User: The target is a DUF4890 domain-containing protein from Flavobacteriaceae: MKKLLFTLLLIGGMSISAHAQSDKIKEKAAEKTEELNAQIIAGDASLALSDEQKEQLSAIYTEMLTAMKKVRKNDGDQEEMKEARKEYNKRIFGEILTKEQRKARRAGKDE

The starting nanobody, numbered sequentially along its chain, is: EVQLVESGGGVVQPGGSLRLSCAASGSIANALFLAWYRQAPGKQRELVALINKKGSTYSADSVKGRFTISRVNAKDTVYLQMNSLRPEDTALYYCYMLIRVGGITRSYWGQGTLVTVSS

Predicted starting complex, target first:
Amino acid sequence: MKKLLFTLLLIGGMSISAHAQSDKIKEKAAEKTEELNAQIIAGDASLALSDEQKEQLSAIYTEMLTAMKKVRKNDGDQEEMKEARKEYNKRIFGEILTKEQRKARRAGKDE
Amino acid sequence: EVQLVESGGGVVQPGGSLRLSCAASGSIANALFLAWYRQAPGKQRELVALINKKGSTYSADSVKGRFTISRVNAKDTVYLQMNSLRPEDTALYYCYMLIRVGGITRSYWGQGTLVTVSS
């Protein structure tokens, strides 16, 4: 934490560069990927995400977070935010995760 | 709102041991799972260990046999026992909780505690 604050001060304090915002979105996307993996592991540890799946999910989450930021910039409401996420969620759960991983994730979130 | 506060980090020699604690400001009894993540300089945050609601545990291959997660619900505390520490275990360690409150699933992160393994 302390070293991250020092780095931000070196970039000139009050401004967030386009590169710093892009890195922030990618970091959040990686965080969401690791959270999804933990949800799957909580239900069945043998079904953890592969490295290939993690790369694919991180890329999809980066696209999703970028799209959601654009909706917020255009004063989008909660329904517009939900619609923006819809196509990405279809890719994540329908294309990237296996049926068994989806089942494990549900089991890890039950009770 | 729940807050997670990690402690127990520090500097230790290779082969040494540390026990990390994560104190929650609210009940962890209904947590769907609790976990420890770590982030080494220049690397992405990675899952280290997890304990689910049923008490089943997971440890990443890189720490399997050396790190053990546990929870004591009566103390609202999660632990990570780290044995046989190596320089590559040097990282900022984060506590994580996924919990359902009133039908809504929420996630919480701690601020992190630094572990440095060096001679």
């Amino acid at each position: 934490m302390k070293k991250l604050l020092f780095t931000l001060l070196l970039i000139g304090g009050m401004s967030i560069s386009a590169h710093a915002q892009s890195d922030k979105i990618k970091e959040k996307a990686a965080e969401k990927t690791e959270e999804l993996n933990a949800q799957i592991i909580a239900g069945d540890a043998s079904l953890a995400l592969s490295d290939e799946q993690k790369e694919q999910l991180s890329a999809i989450y980066t696209e999703m977070l970028t799209a959601m930021k654009k909706v917020r910039k255009n004063d989008g409401d909660q329904e517009e935010m939900k619609e923006a996420r819809k196509e990405y969620n279809k890719r994540i759960f329908g294309e990237i995760l296996t049926k068994e991983q989806r089942k494990a994730r549900r089991a890890g979130k039950d009770e | 709102e729940v807050q997670l506060v990690e402690s127990g980090g520090g500097v230790v020699q290779p082969g040494g041991s540390l026990r990390l604690s994560c104190a929650a400001s609210g009940s962890i009894a209904n947590a769907l799972f609790l976990a420890w993540y770590r982030q080494a300089p220049g690397k992405q945050r990675e899952l280290v260990a997890l304990i689910n609601k049923k008490g089943s545990t997971y440890s990443a291959d890189s720490v399997k046999g050396r790190f053990t997660i546990s929870r004591v619900n009566a103390k609202d505390t999660v632990y990570l026992q780290m044995n046989s520490l190596r320089p590559e275990d040097t990282a900022l360690y984060y506590c994580y909780m996924l919990i359902r409150v009133g039908g809504i699933t929420r996630s919480y992160w701690g601020q992190g505690t630094l572990v440095t393994v060096s001679s």

Model: All structures and binding outcomes here are computed predictions, with no affinity measurements behind them.

User: Tell me whether F33V, K53R and L98F together affect binding.

Model: They don't appear to, as modelled. In CDR1, the smaller Val33 only grazes target Ala38 and Ala42, while in CDR3, Phe98 gains packing against target Gln39 and Lys109. Arg53 in CDR2 keeps the hydrogen bond to the target's Glu111 backbone. Gains and losses may cancel, and the starting design remains the reference.

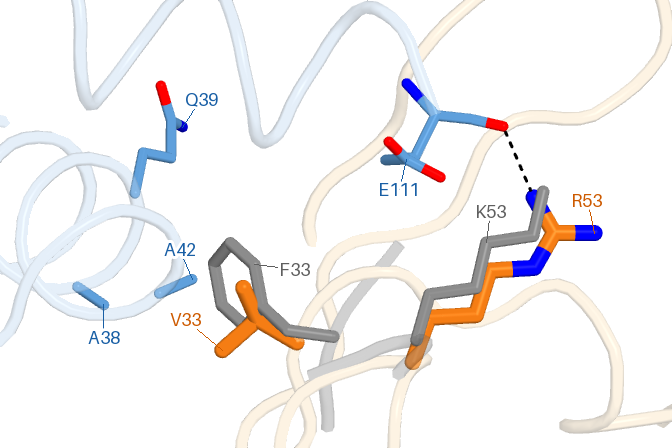
F33V and K53R near target Ala38, Gln39, Ala42 and Glu111, with old side chains gray, new ones orange and target residues blue. These views use one predicted model apiece and draw its polar contacts as dashes; the description keeps to bonds found in a majority of the models.

User: Do you think L50A, N52L and Y58F push affinity up or down?

Model: Neither direction, the prediction suggests. These CDR2 replacements give up packing at positions 50 and 58, plus Asn52's hydrogen bond to the target's Ala42 backbone. Other binder residues find new contacts, such as Phe33 with target Ile41, which may compensate. The reference stays.

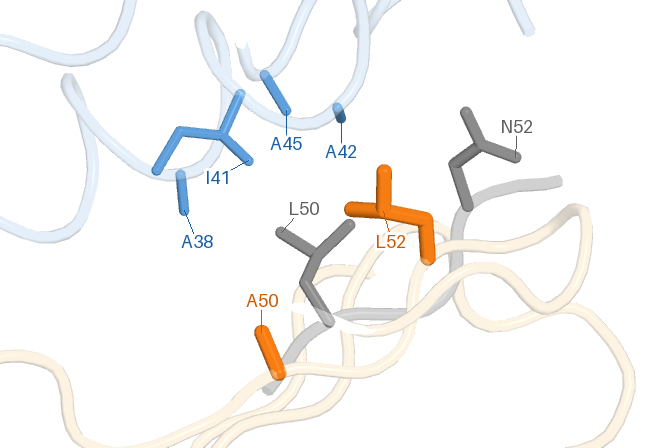
N52L and L50A beside target Ala38, Ile41, Ala42 and Ala45.

User: Does the mutant with L32N, F33Y and G55D outperform the reference?

Model: Yes, it is predicted to, and it becomes the reference. Leu32 packed against target Lys109, whereas Asn32's amide hydrogen-bonds to that residue's backbone, plausibly suiting this exposed helix end. Tyr33 keeps the ring's packing on target Ala38, Gln39 and Ala42, and Asp55 makes no lasting contact. Binder Arg100 gains packing on target Asp110, though framework Tyr37 releases target Glu34. No single replacement can take the credit.

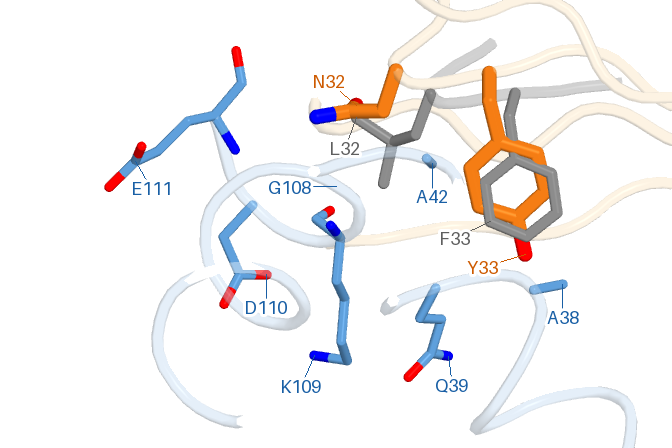
F33Y and L32N with target Ala38, Gln39, Ala42 and Gly108 to Glu111.

User: What is your best estimate: do N32L, Y33F and K53R strengthen, weaken or preserve binding?

Model: They weaken it, by this estimate. Leucine's side chain cannot hydrogen-bond, so position 32 returns to simple packing on target Lys109. Phe33 covers the same residues as tyrosine, while Arg53 loses the bond to target Glu111. The missing polar contacts are a plausible cause.

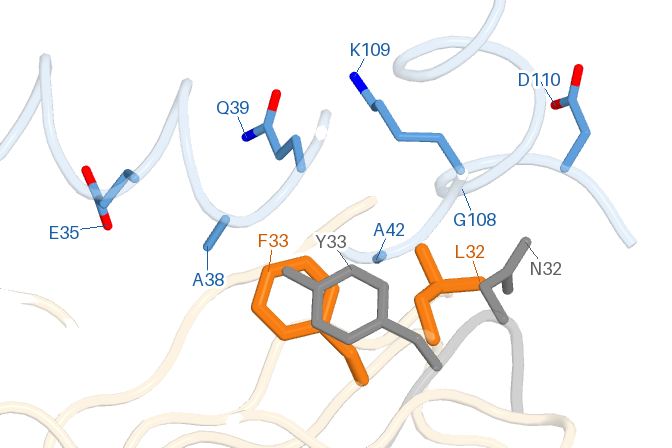
Y33F and N32L with target Ala38, Gln39, Ala42 and Lys109.

User: How does binding shift, if at all, with N52Y?

Model: It shifts sharply downward in the prediction. Tyr52 packs against target Ile41 and Ala45 but loses asparagine's bond to the Ala42 backbone. The nanobody repositions, and its Leu47 and Leu50 leave target Ala38. Since a mutant with Leu52 tolerated losing that bond, the ring's bulk is the likelier problem.

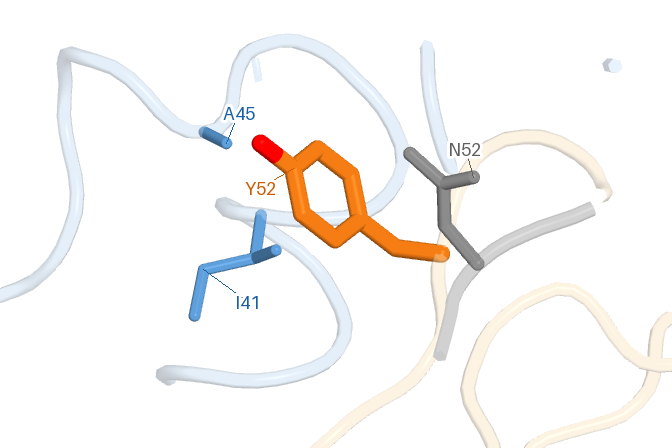
N52Y near target Ile41 and Ala45, with the old binder laid onto the new pose.

User: Tell me whether N32L, Y33F and L98S affect binding.

Model: They seem to: predicted binding weakens. Position 32 again trades its hydrogen bond for packing, and Ser98 appears too short to reach target Lys109 as leucine did. Both mutants that reverse positions 32 and 33 fare worse, which supports keeping Asn32 and Tyr33 as a pair but leaves serine's effect unclear.

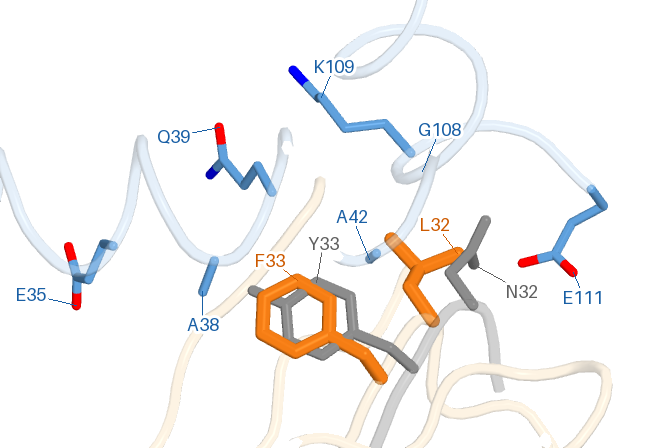
Y33F and N32L with target Ala38, Gln39, Ala42, Lys109 and Glu111.

User: I'd welcome your opinion on whether Y96K pushes affinity up or down.

Model: Neither, by prediction. In this reference, CDR3's Tyr96 has no stable target contact. Lys96 carries a charge complementary to target Glu35 but only brushes it, forming no salt bridge. The replacement is not kept.

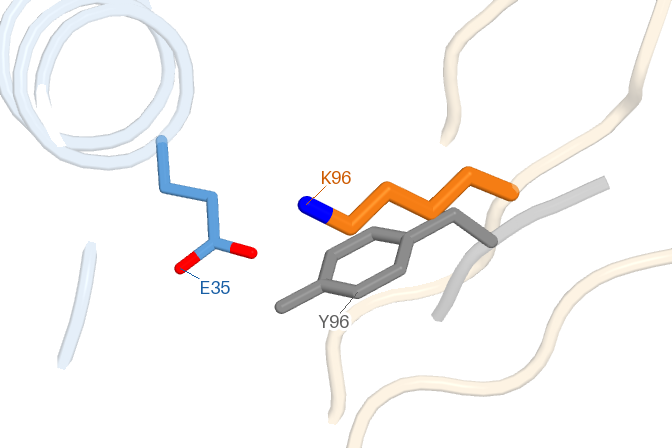
Y96K beside target Glu35.

User: Does the mutant with N32Y, Y33E and R100N outperform the reference?

Model: No, it is predicted to underperform badly, with no reliable placement on the target. It removes Asn32's amide, the ring at 33 and Arg100's salt bridge to target Asp110. Glutamate is probably a poor partner for an alanine-rich helix face, but the three effects cannot be separated.

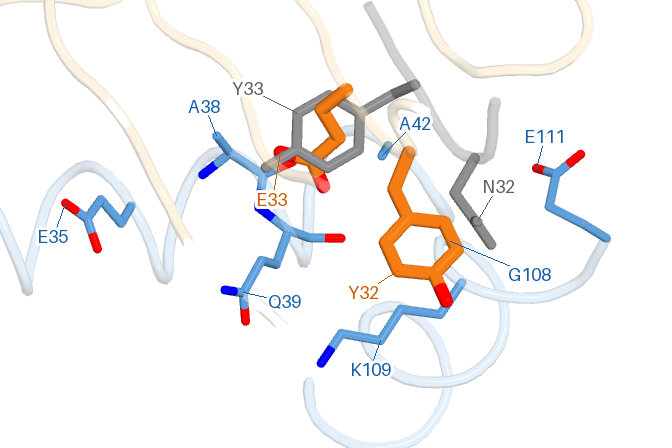
Y33E and N32Y with target Glu35, Ala38, Ala42 and Lys109.

User: Would you estimate that A29S, L34V and L98R strengthen, weaken or preserve binding?

Model: They weaken it, by this estimate. CDR1 positions 29 and 34 have no persistent target contact before or after. Arg98 exchanges leucine's packing on target Lys109 for a salt bridge to Glu35, while binder Arg100 loses its bridge to target Asp110. An exposed charge pair may not repay those losses.

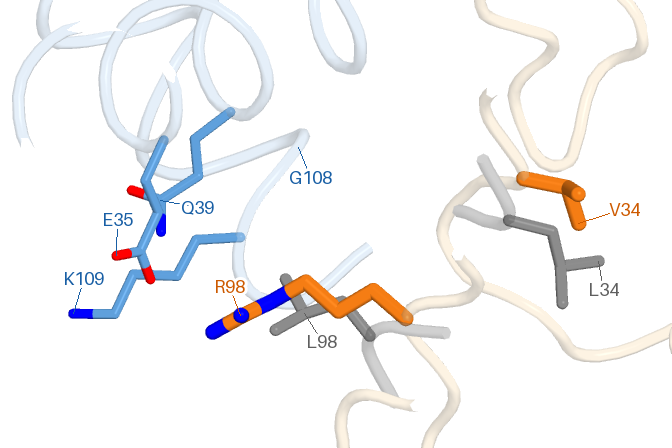
L98R and L34V with target Glu35, Gln39, Gly108 and Lys109.

User: Can you tell me how binding shifts, if at all, with T105Y?

Model: It shifts far downward, as computed. In CDR3, Thr105 hydrogen-bonds to target Asp110. Tyr105 keeps such a bond, adds bonds to the Lys109 and Asp110 backbone, and packs on Lys109. However, binder Leu98 and Arg100 lose their packing on these same residues, and binder Leu47 loses its bond to target Glu34. The ring may gain its contacts by displacing others.

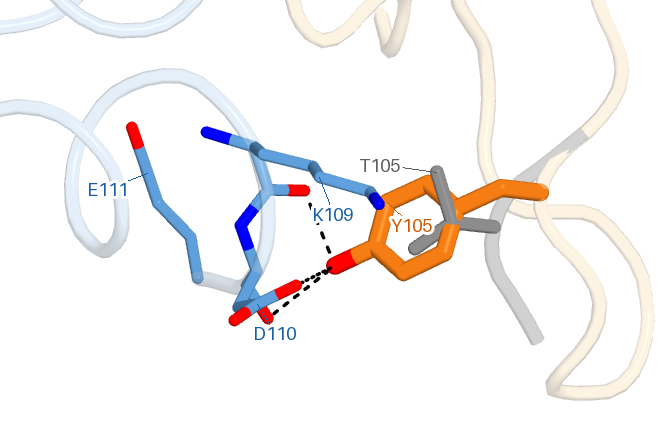
T105Y with target Lys109, Asp110 and Glu111.

User: Tell me whether Y33W affects binding.

Model: It seems to: predicted binding weakens greatly, and no dependable pose emerges. Tyr33 lies against target Ala38, Gln39 and Ala42. Tryptophan is also aromatic, but its double ring may be too wide for a site that accommodates phenylalanine, tyrosine and, in one combination, valine.

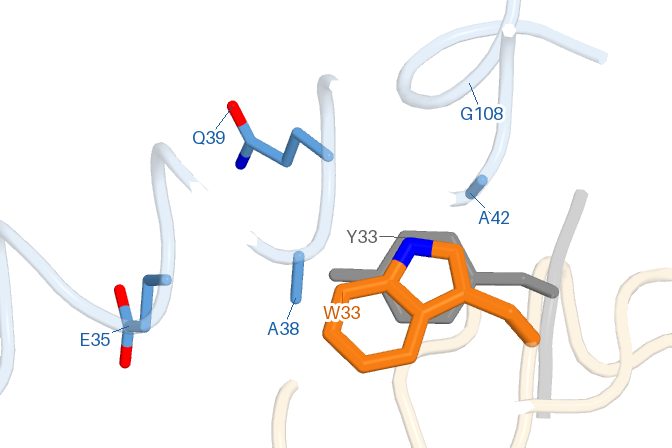
Y33W with target Glu35, Ala38, Gln39, Ala42 and Gly108.

User: In your opinion, do K53I, Y58D and L98H push affinity up or down?

Model: Far down, by prediction, leaving the binding mode uncertain. In the reference, Lys53 bonds to the target's Glu111 backbone, Tyr58 packs on target Ile41, and Leu98 on target Lys109. Putting charged aspartate near hydrophobic Ile41 could be costly, but any of the three may contribute.

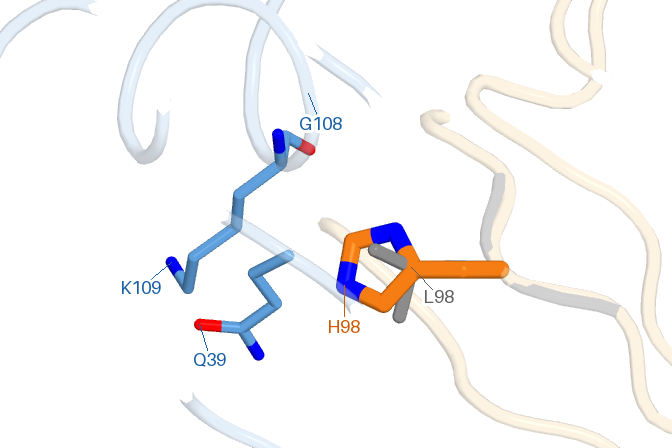
L98H near target Gln39, Gly108 and Lys109, with the mutant laid onto the earlier design's pose.

User: Does the L50M mutant outperform the reference?

Model: No, it falls far short in the prediction and has no trustworthy pose. Leu50 rests on target Ala38 and Ala42, whose small side chains allow a close approach. Alanine at 50 was tolerated in combination, so methionine's extra length may matter more than any lost packing.

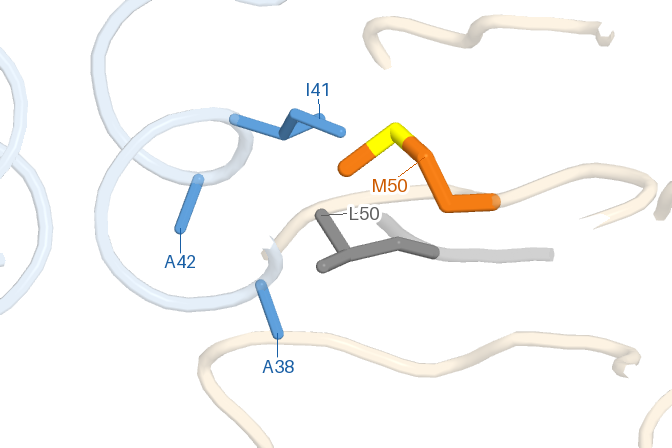
L50M with target Ala38, Ile41 and Ala42.

User: Could you estimate whether L98W strengthens, weakens or preserves binding?

Model: It strengthens it, by this estimate, and this mutant becomes the reference. Trp98 packs against target Lys109 as leucine did, and its broad ring probably suits lysine's long hydrocarbon stem. Binder Asn32 also gains bonds to the target's Gly108 and Asp110 backbone. The gain comes despite binder Leu47 leaving target Glu34 and Ala38, and binder Arg100 nearing the like-charged Lys109.

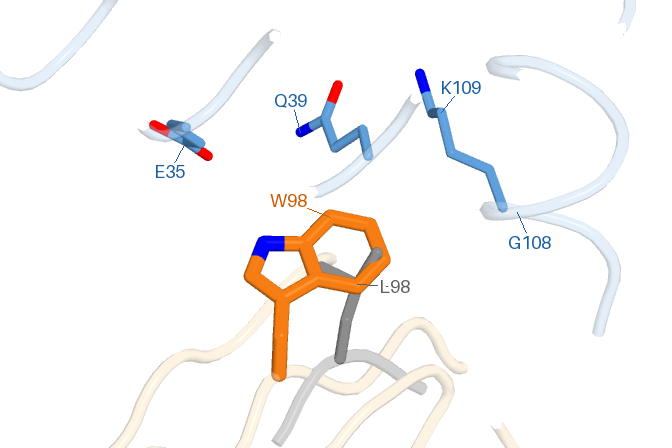
L98W with target Glu35, Gln39, Gly108 and Lys109.

User: How does binding shift, if at all, with Y33M, Y58R and R100L?

Model: It shifts steeply downward in the prediction, with no well-defined complex. The mutant gives up the rings covering target Ala38, Ala42, Ile41 and Ala45, along with Arg100's salt bridge, now to target Glu111. Both ends of the site are probably disturbed, so no one replacement can be blamed.

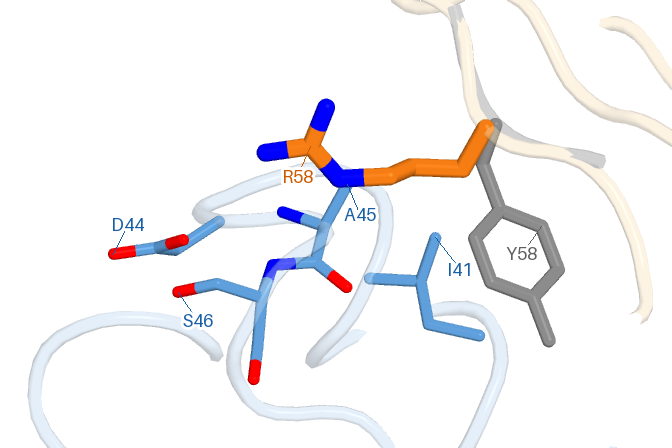
Y58R near target Ile41, Asp44, Ala45 and Ser46, with the mutant laid onto the earlier design's pose.

User: Tell me whether N32G, V101F and G102K affect binding.

Model: They seem to: predicted binding is much weaker. Gly32 has no side chain to bond with the target's backbone from Gly108 to Asp110. In CDR3, position 101 loses a light touch on target Glu111, and position 102 loses its backbone bond to it. Together these changes appear to loosen the hold on the target's tail.

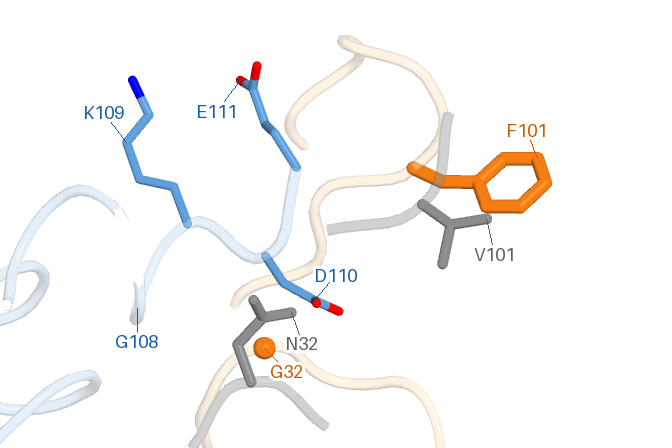
N32G and V101F with target Gly108 to Glu111.

User: What is your view on whether N30G, Y96K and S107T push affinity up or down?

Model: Up, by prediction, making this mutant the reference. The contacts don't explain why. Positions 30 in CDR1 and 96 in CDR3 make no sustained contact before or after, and Thr107 only just reaches target Glu35. Y96K alone was neutral in an earlier reference. An effect on loop shape is possible but unproven.

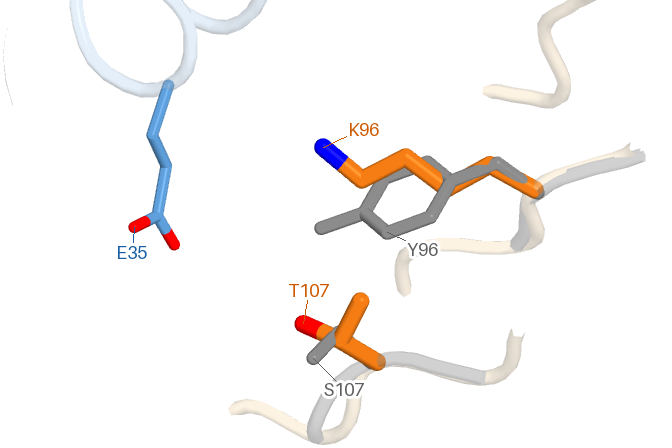
Y96K and S107T beside target Glu35.

User: Does the N52I mutant outperform the reference?

Model: No, it is predicted to underperform by a wide margin, with no convincing pose. Asn52 packs on target Ala42 and bonds to its backbone, a bond isoleucine's side chain cannot make. Leucine was tolerated alongside L50A and Y58F, so branching close to the backbone, or crowding by those unchanged neighbours, may also matter.

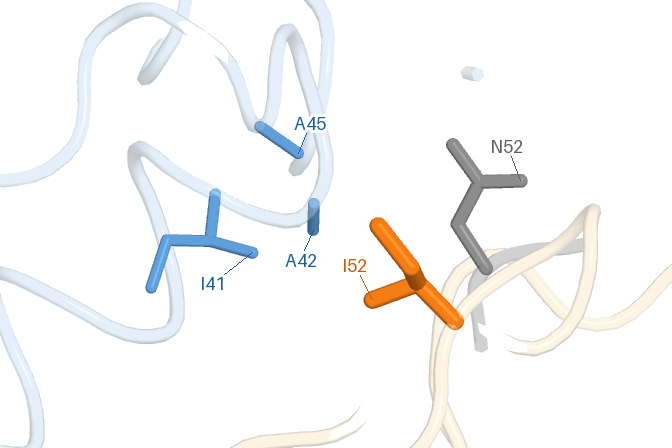
N52I with target Ile41, Ala42 and Ala45.

User: By your best estimate, does G102D strengthen, weaken or preserve binding?

Model: It preserves it, by this estimate, so the reference stays. Asp102 keeps the backbone bond to target Glu111, which needs no particular side chain. It also brings like charges together, perhaps offset by binder Lys53 regaining its bond to the Glu111 backbone.

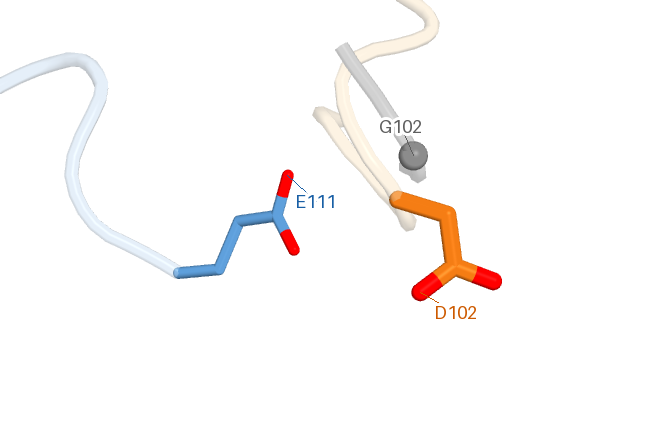
G102D beside target Glu111.

User: Which design is best overall, and what does this target want?

Model: The best carries N30G, L32N, F33Y, G55D, Y96K, L98W and S107T. It is predicted to bind far better than the start, with a confidently modelled interface: EVQLVESGGGVVQPGGSLRLSCAASGSIAGANYLAWYRQAPGKQRELVALINKKDSTYSADSVKGRFTISRVNAKDTVYLQMNSLRPEDTALYYCKMWIRVGGITRTYWGQGTLVTVSS

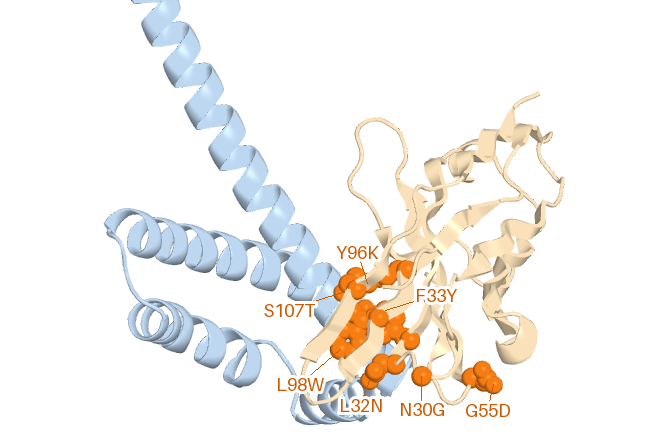
The whole final complex, with the target pale blue, the binder pale orange and side chains that differ from the start as orange spheres.

Model: The predictions favor a binder that holds two neighbouring regions. On the target's helical face around Ala38, Ile41 and Ala42, they favor closely fitting side chains: Tyr33, Leu50 and Tyr58 for packing, and a compact Asn52 that bonds to the backbone.

At the target's tail, Gly108 to Glu111, they favor Asn32's amide for backbone bonding, with Arg100 and the backbone of Gly102 and Gly103 engaging Glu111. Between the regions, they favor a large aromatic at 98: in the final model, Trp98 packs on target Gln39 and Lys109 and hydrogen-bonds to Glu35. Support is clearest for Trp98, since the other gains come in groups.

The predictions disfavor Trp33, Met50, Tyr52, Ile52 and Tyr105, each strongly and as a single replacement. Combinations that remove Asn32 or put a charge at 58 also fare worse. An added salt bridge or hydrogen bond is not expected to help if it costs the existing fit.